# Shaping a minibinder against a YkgJ family cysteine cluster protein

The site on this YkgJ family cysteine cluster protein from Planctomycetaceae posed a mixed chemical problem. It offered a helix with charged and nonpolar side chains interspersed, a cluster of aromatic rings, and a loop with exposed backbone. A binder covering such a surface has to bury the greasy parts while compensating the polar groups for the water they lose.

Target sequence: MFDSEQQREEFDRAVDEIYDWVDAQVRAASPRCEISGRCCKFREYGHRLYITAVESERLQQAELPDDRRDWTVEQVRQQCPYQVQGRCTAREHRPLGCRIYFCDPSFDEKSCEITEEALNRLKRIHEEFDQPWIYQDLASYLGRESGK

Starting minibinder, 66 residues: SEVELSEEEKEFLRKNIKKVHFFFIFGNGGPGSSDDLEELERIYRKLEDHFPDPFEMYQFIKRAIR

Every structure and every shift in binding described here came from computation, and none was checked by experiment.

In the starting model, the binder's first helix lay against target Asp108, Cys112 and Leu119, and the following loop ran along target Gly46 to Arg48. Binder Asp53 and the third helix met target Tyr50, Trp133 and Tyr135, as well as the helical stretch from Glu116 to Lys123. Each round edited the reference, meaning the best design up to that point.

## The first helix and the target loop

Round 1 combined F26M, at the end of the first helix, with the loop edits N28E and D53R, and predicted binding was much weaker. Binder Phe26 had rested on target Gly97 and Ile100, Asn28 on target His47, and Asp53 had hydrogen-bonded to target Trp133. The variant could not be placed reliably, so the loss could not be traced to one edit.

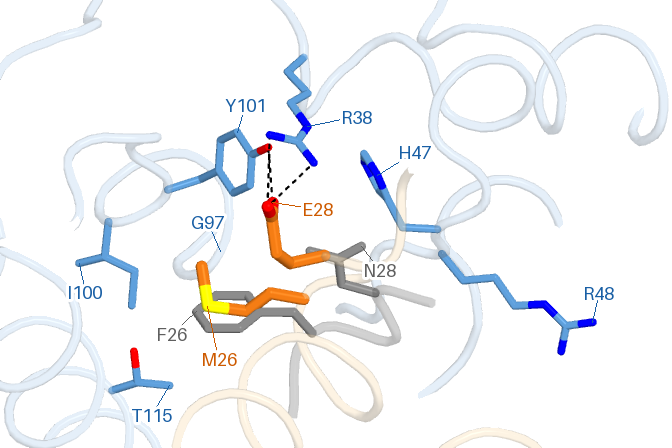
F26M and N28E are shown near target His47, Arg48, Gly97 and Ile100, with old side chains gray, new ones orange and target residues blue. The close-ups each come from a single predicted structure, whose polar contacts are dashed; the text follows the consensus of the predictions, so the two can differ.

Round 2 made H21M and F26H in the first helix and P31S in the next loop, and predicted binding improved. Binder Met21 kept the histidine's contact with target Cys112 and extended it to Thr115 and Glu116. Binder His26 left target Gly97 and Ile100 for His47 and Tyr101, hydrogen-bonding to Thr115 and, through its backbone, to His47 and Arg48. A smaller ring with polar nitrogens plausibly suited this partly polar spot, though no edit was isolated. Binder Ser31, like the proline, made no lasting contact. Elsewhere, binder Lys18 gained a salt bridge to target Glu109, while binder Ile25 and Gly27 lost contacts. All three edits were carried forward.

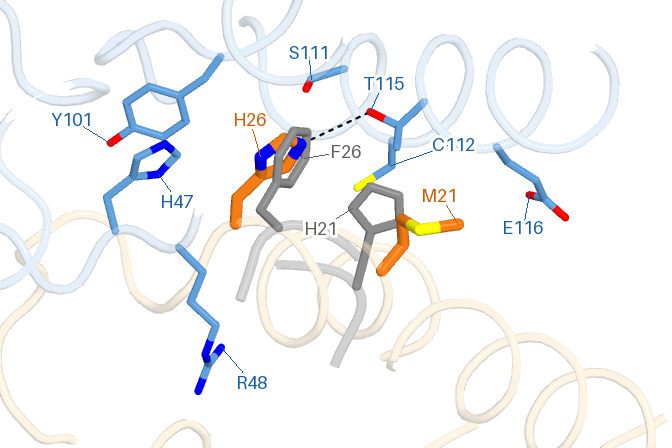
F26H and H21M are shown with target His47, Arg48, Tyr101, Cys112, Thr115 and Glu116.

In round 3, the single first-helix edit F24L greatly reduced predicted binding. Binder Phe24 had only grazed target Arg48 and Tyr50, yet with leucine no dependable complex emerged. Such light contacts did not explain the result; the ring may have supported the binder's own packing.

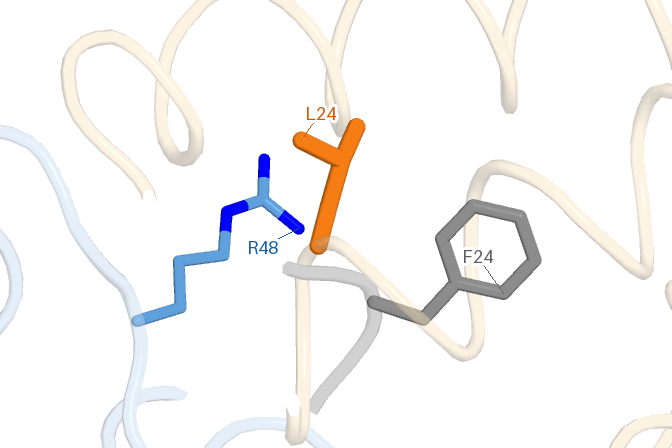
F24L is shown beside target Arg48.

Round 4 brought M21L and F22M in the first helix and Y58F in the third, giving stronger predicted binding. Binder Leu21 stayed on target Thr115 and Glu116 but let go of Cys112. Where binder Phe22 had touched target Tyr101, Asp108 and Cys112, the methionine lay along Ser111, Cys112 and Thr115, perhaps because a flexible chain followed the helix more closely. Binder Phe58 still leaned on target Glu116 without the tyrosine's hydrogen bond. Binder Phe24 and His26 gained hydrogen bonds to target Arg48, although His26 lost its bond to target Thr115. This variant became the reference.

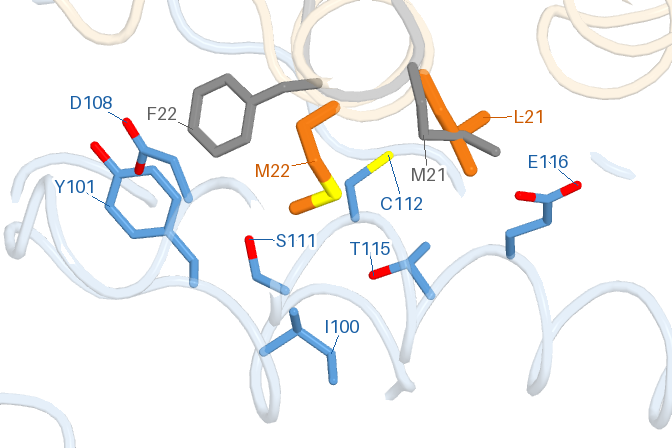
F22M and M21L are shown with target Tyr101, Asp108, Ser111, Cys112, Thr115 and Glu116.

## The third helix and the aromatic patch

Round 5 tried G30A in the loop, E41N in the second helix and E56H in the third, leaving predicted binding essentially unchanged. Binder position 30 stayed free of the target. Binder Glu41 gave up a salt bridge to target Arg48, and His56 replaced the salt bridge to target Lys123 with a hydrogen bond. Those ion pairs apparently contributed little, as is common where water competes for them. The reference was retained.

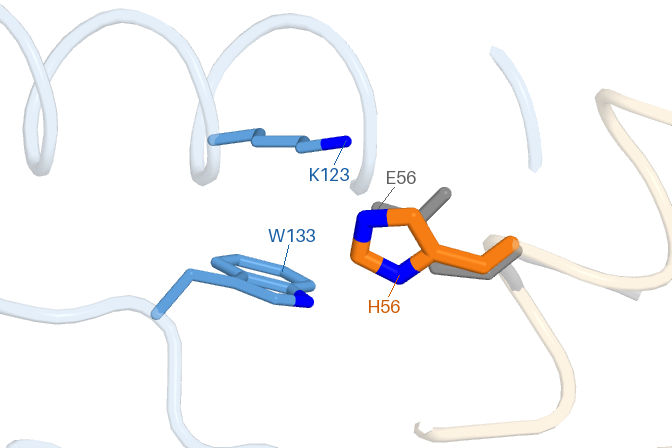
E56H is shown with target Lys123 and Trp133.

Round 6 put one edit in each helix, I17F, Y44A and F55W, and predicted binding fell sharply. Binder Ile17 had no regular partner on the target, but Tyr44 had lain against target Arg48 and hydrogen-bonded to Tyr50. Binder Phe55 had nestled among target Leu119, Asn120, Lys123 and Tyr135. With no trustworthy placement for the variant, crowding by tryptophan and loss of the tyrosine both remained possible causes.

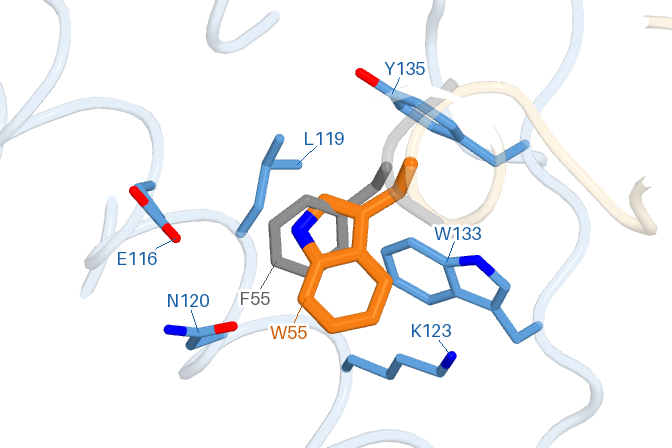
F55W is shown among target Leu119, Asn120, Lys123 and Tyr135.

With G27N in the loop and P54Y and E56Y in the third helix, round 7 gave much weaker predicted binding. Binder Gly27 had skimmed target Gly46 and Arg48, Pro54 had sat against target Tyr50 and Tyr135, and Glu56 had paired with target Lys123. No convincing complex formed. Each edit added bulk, and replacing glycine and proline could also have altered the backbone.

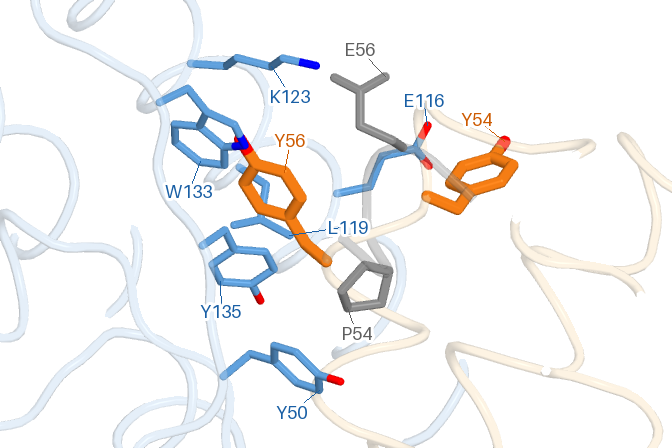
E56Y and P54Y, with the variant laid onto the earlier design's pose, are shown near target Tyr50, Lys123, Trp133 and Tyr135.

## Along the target helix and the glycine-rich binder loop

Round 8 placed L21N, M22K and H26Y in the first helix, and predicted binding was greatly reduced. Binder Asn21 touched target Cys112 instead of Thr115 and Glu116, and Lys22 traded the methionine's packing for a salt bridge to target Asp108. Binder Tyr26 left target His47 and Arg48 to hydrogen-bond with Ser111 and Thr115. Backbone bonds from binder Phe23, Phe24 and Asn28 to the target loop vanished too, suggesting that the new polar contacts were a poor exchange for that grip.

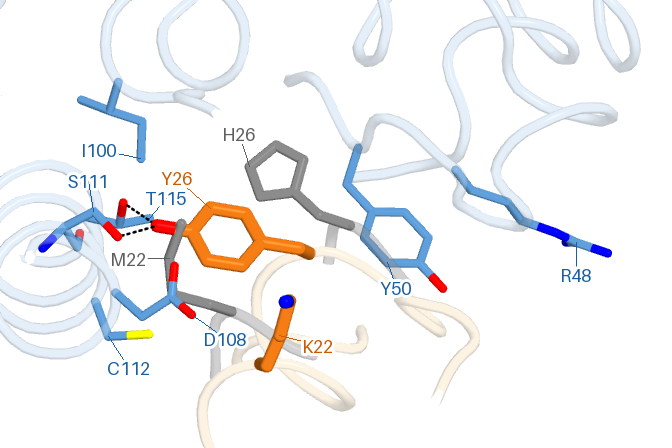
H26Y and M22K are shown with target Arg48, Ile100, Asp108, Ser111, Cys112 and Thr115.

Round 9 made the loop edit G30K alone, and predicted binding stayed about the same. Neither glycine nor lysine engaged the target consistently, so the position seemed to have room for a long side chain but little use for it. The edit was not kept.

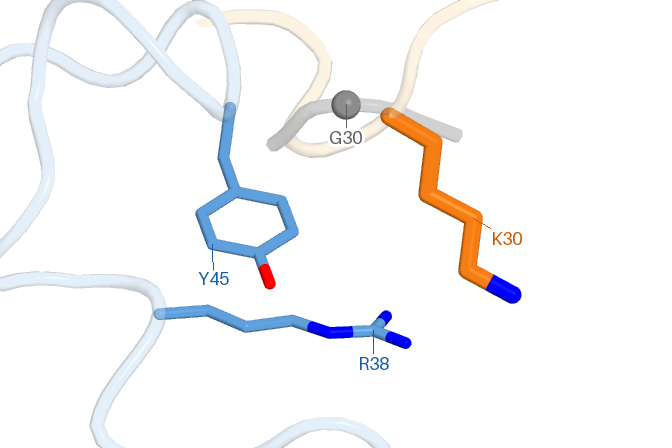
G30K is shown near target Arg38 and Tyr45.

N28G, in the same loop, left predicted binding about level in round 10. The glycine preserved the main-chain hydrogen bond to target Gly46 and added one to His47, while binder His26 and Gln59 lost hydrogen bonds. The useful part of binder residue 28 thus appeared to be its backbone. The reference kept its asparagine.

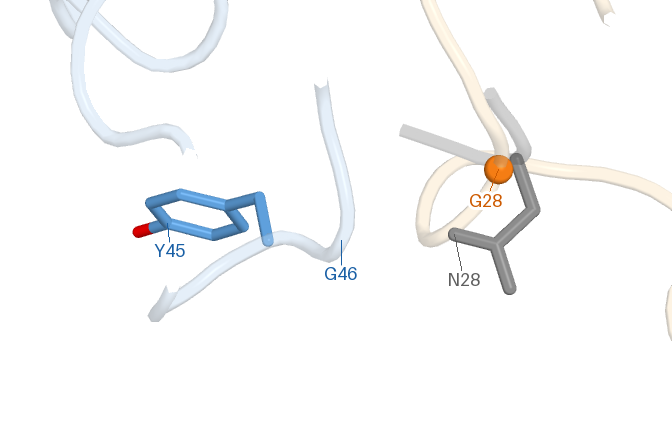
N28G is shown beside target Tyr45 and Gly46.

Round 11 joined the loop edits G30D and P52D to F58L in the third helix, and predicted binding was far weaker. Binder Asp30 found a salt bridge to target Arg38, but Asp52 lacked the proline's backbone bond to target Gln136, and Leu58 hardly reached target Glu116, where the ring had rested. Binder Met22 and Phe24 also lost contacts. A peripheral ion pair evidently could not offset these scattered losses.

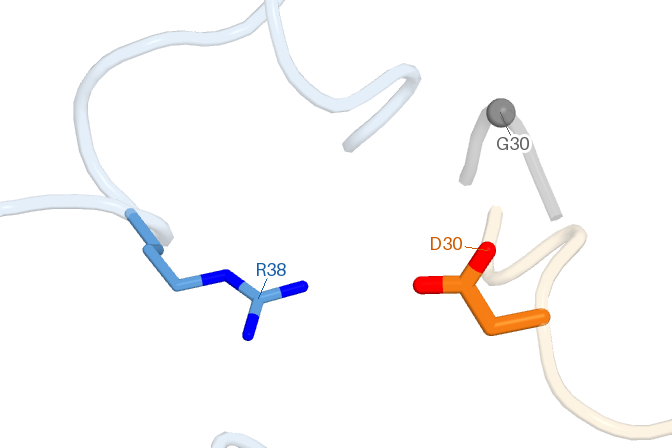
G30D is shown with target Arg38, the old binder being laid onto the new pose.

In round 12, M22Y in the first helix, N28V in the loop and K62H in the third helix sharply reduced predicted binding. Binder Tyr22 kept target Ser111 but exchanged Cys112 and Thr115 for Tyr101. Binder Val28 retained the backbone bond to target Gly46, whereas His62, shorter than lysine and mostly neutral, lost the salt bridge to target Glu116. Either the shifted packing or the missing charge could have mattered.

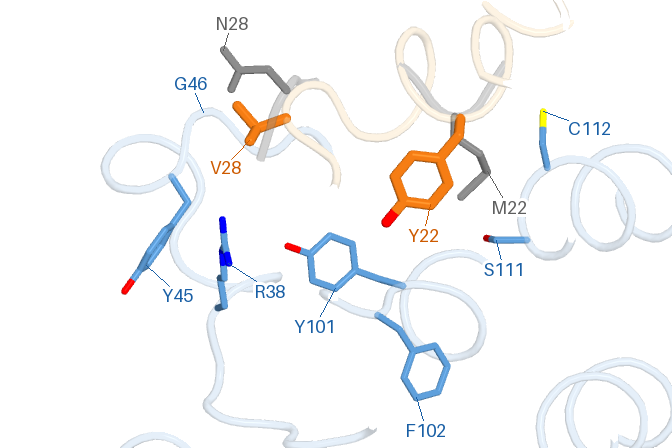
M22Y and N28V are shown with target Gly46, Tyr101, Ser111 and Cys112.

## The binder's loops and neighbouring helices

Round 13 tested F24Q in the first helix with G30V and D53M in the loops; predicted binding was much reduced. Binder Gln24 maintained the backbone bond to target Arg48, and position 30 remained unengaged. Binder Met53 spread over target Trp133, Ile134 and Tyr135 but lacked the aspartate's hydrogen bond to Trp133, and binder Phe55 came off target Tyr135. Added nonpolar contact may have been no substitute for that bond, though removal of the Phe24 ring confounded the comparison.

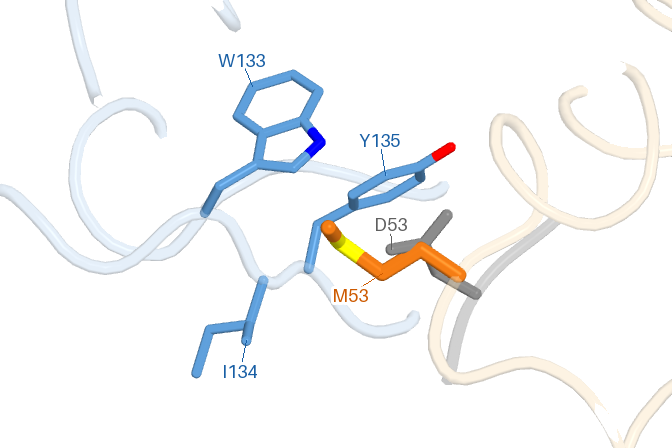
D53M is shown against target Trp133, Ile134 and Tyr135.

The first-helix edits M22H, F24D and I25Q made predicted binding far weaker in round 14. Binder Met22 had lain along the target helix, Phe24 had bonded through its backbone to target Arg48, and Ile25 had touched target Tyr135. The variant had no reliable bound arrangement, possibly because three nonpolar side chains had turned polar together.

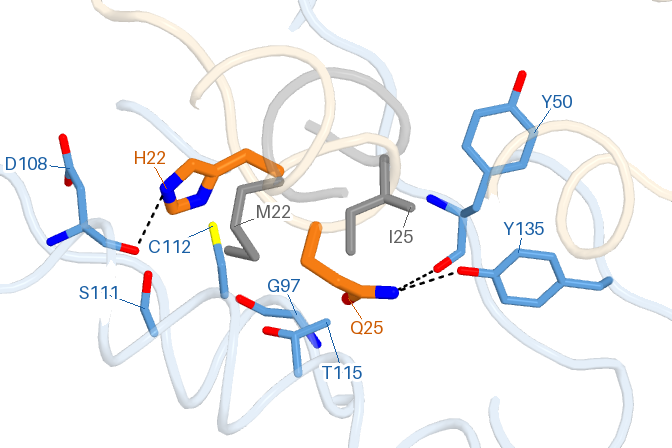
M22H and I25Q are shown with target Tyr50, Ser111, Cys112, Thr115 and Tyr135.

Round 15 changed the binder's N-terminal loop with L5F, and predicted binding was stronger. Neither residue held any steady contact with the target. Elsewhere, binder Lys18 and Leu21 gained contact with target Cys112, and Ile25 with target Leu119, while binder Met22 and His26 shed some contacts. Any effect was presumably indirect, perhaps a reseating of the first helix, and the contacts did not establish a cause. The edit entered the reference.

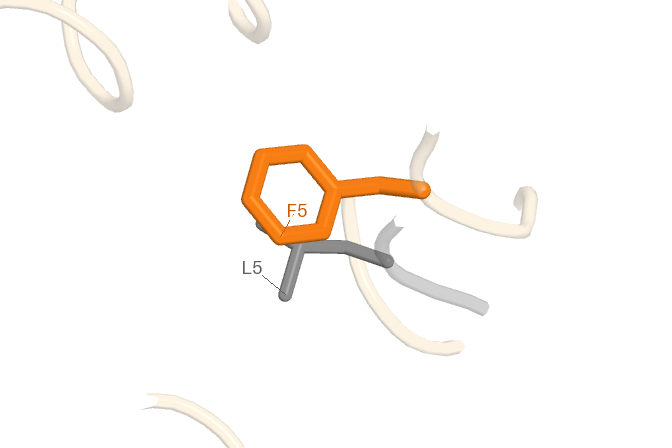
L5F is shown with no target residue close enough to be drawn.

Round 16 made D53V, just before the third helix, and predicted binding dropped steeply. The aspartate had hydrogen-bonded to target Trp133 and rested on Tyr135; the valine variant could not be positioned with confidence. Valine's side chain cannot accept that bond, nor cap the start of a helix as aspartate often does. Either role would also fit the results with arginine and methionine here.

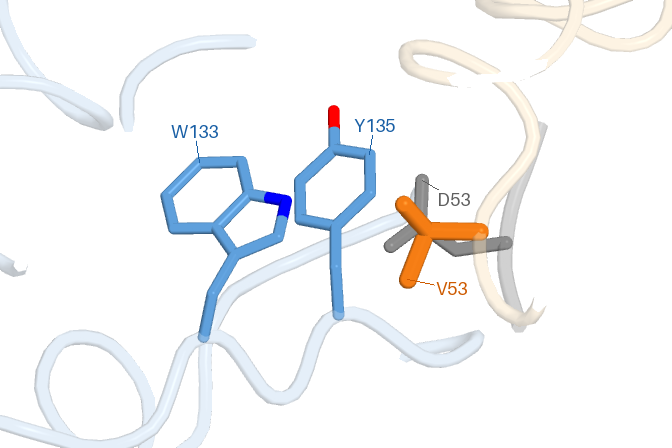
D53V is shown with target Trp133 and Tyr135.

Round 17 combined F23Q in the first helix with the loop edits N28L and D53M, for much weaker predicted binding. Binder Gln23 lost the backbone bond to target Arg48, and Leu28 exchanged the bond to target Gly46 for packing on His47 and Tyr101. Binder Met53 again covered target Trp133 to Tyr135 without the hydrogen bond. Binder Phe24, Tyr44 and Pro52 lost hydrogen bonds as well, suggesting a loosening across the interface.

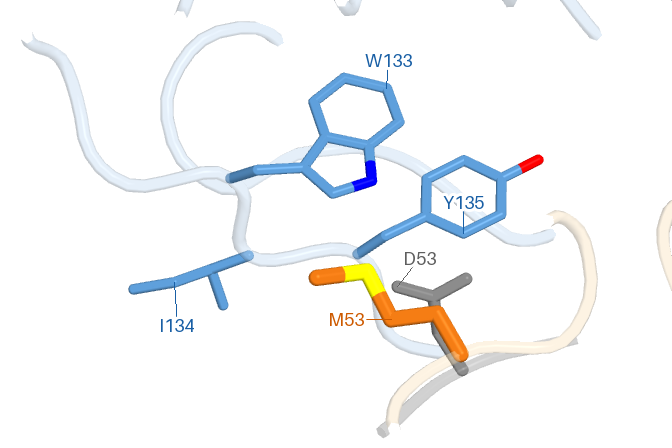
D53M is shown alongside target Trp133, Ile134 and Tyr135.

## The acidic face of the target helix

In round 18, M22L in the first helix, N28D in the loop and F58E in the third helix greatly reduced predicted binding. Binder Leu22 only brushed target Ser111 and Cys112, where methionine had packed, and Asp28 lost the backbone bond to target Gly46. Binder Glu58 put a carboxylate beside target Glu116 in place of a ring, so charge repulsion probably contributed.

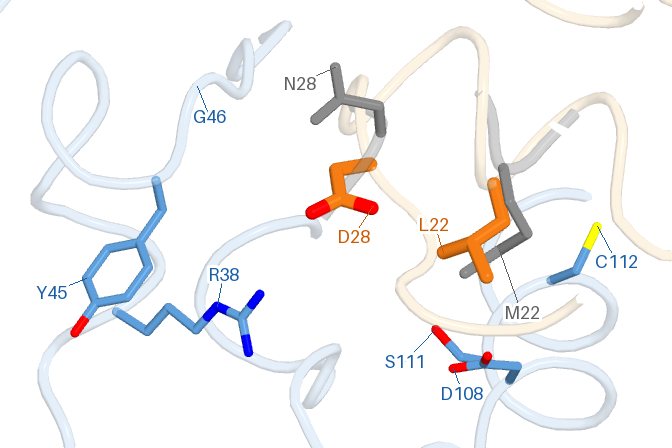
M22L and N28D are shown with target Arg38, Gly46, Asp108, Ser111 and Cys112.

Round 19 made K62R in the third helix, and predicted binding was far weaker. Arginine preserved the lysine's salt bridge to target Glu116. However, binder Lys18 switched from target Glu109 to Asp108, and binder Leu21 lost contact with target Glu116. The broader guanidinium group may have displaced the neighbouring helix, although these shifts did not clearly account for so large a loss.

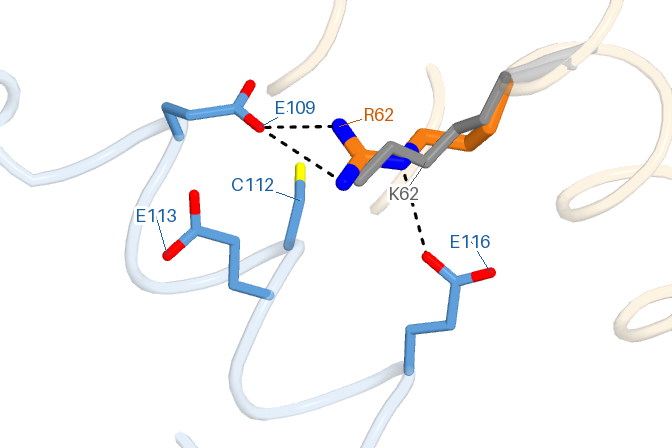
K62R is shown with target Glu109, Cys112, Glu113 and Glu116, the old binder being laid onto the new pose.

## The whole interface

The best design was the reference from round 15, carrying L5F, H21L, F22M, F26H, P31S and Y58F relative to the start. Its predicted binding was far stronger than the starting design's, and its interface was modelled with confidence.

Final sequence: SEVEFSEEEKEFLRKNIKKVLMFFIHGNGGSGSSDDLEELERIYRKLEDHFPDPFEMFQFIKRAIR

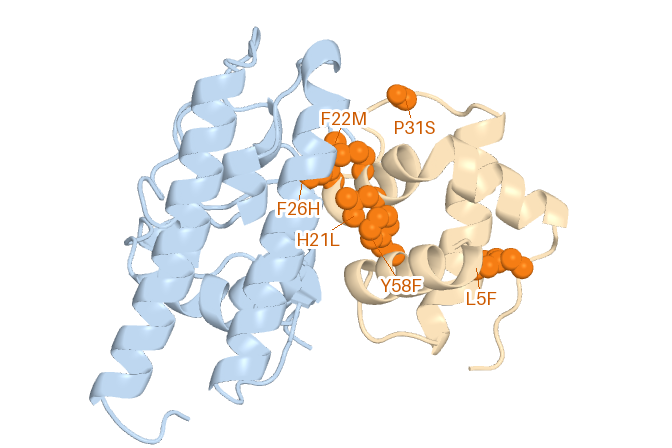
The whole final complex is shown with the target pale blue, the binder pale orange and the side chains that differ from the start as orange spheres.

Against the target helix, the predictions favored aliphatic side chains at binder positions 21 and 22, leucine and methionine, with histidine at 26 between that helix and the target loop. These arrived in groups, so their separate contributions remained uncertain. Binder residues 23 to 30 held target Tyr45 to Arg48 mainly through backbone hydrogen bonds. Phenylalanine was preferred to leucine at binder positions 24 and 5, despite little or no side-chain contact with the target.

At the aromatic patch, the predictions favored binder Asp53 as a hydrogen-bond partner for target Trp133, with Tyr44, Pro54 and Phe55 retained against target Tyr50, Leu119 and Tyr135. Beside target Glu116, they favored a ring at binder position 58 and lysine specifically at 62. Binder positions 28, 30, 41 and 56 tolerated some changes without benefit. The changes to avoid, on this computed evidence, were a nonpolar replacement for Asp53, polar replacements for the first helix's nonpolar contact residues, an acid facing target Glu116, and new side-chain contacts gained at the expense of the backbone bonds to the target loop.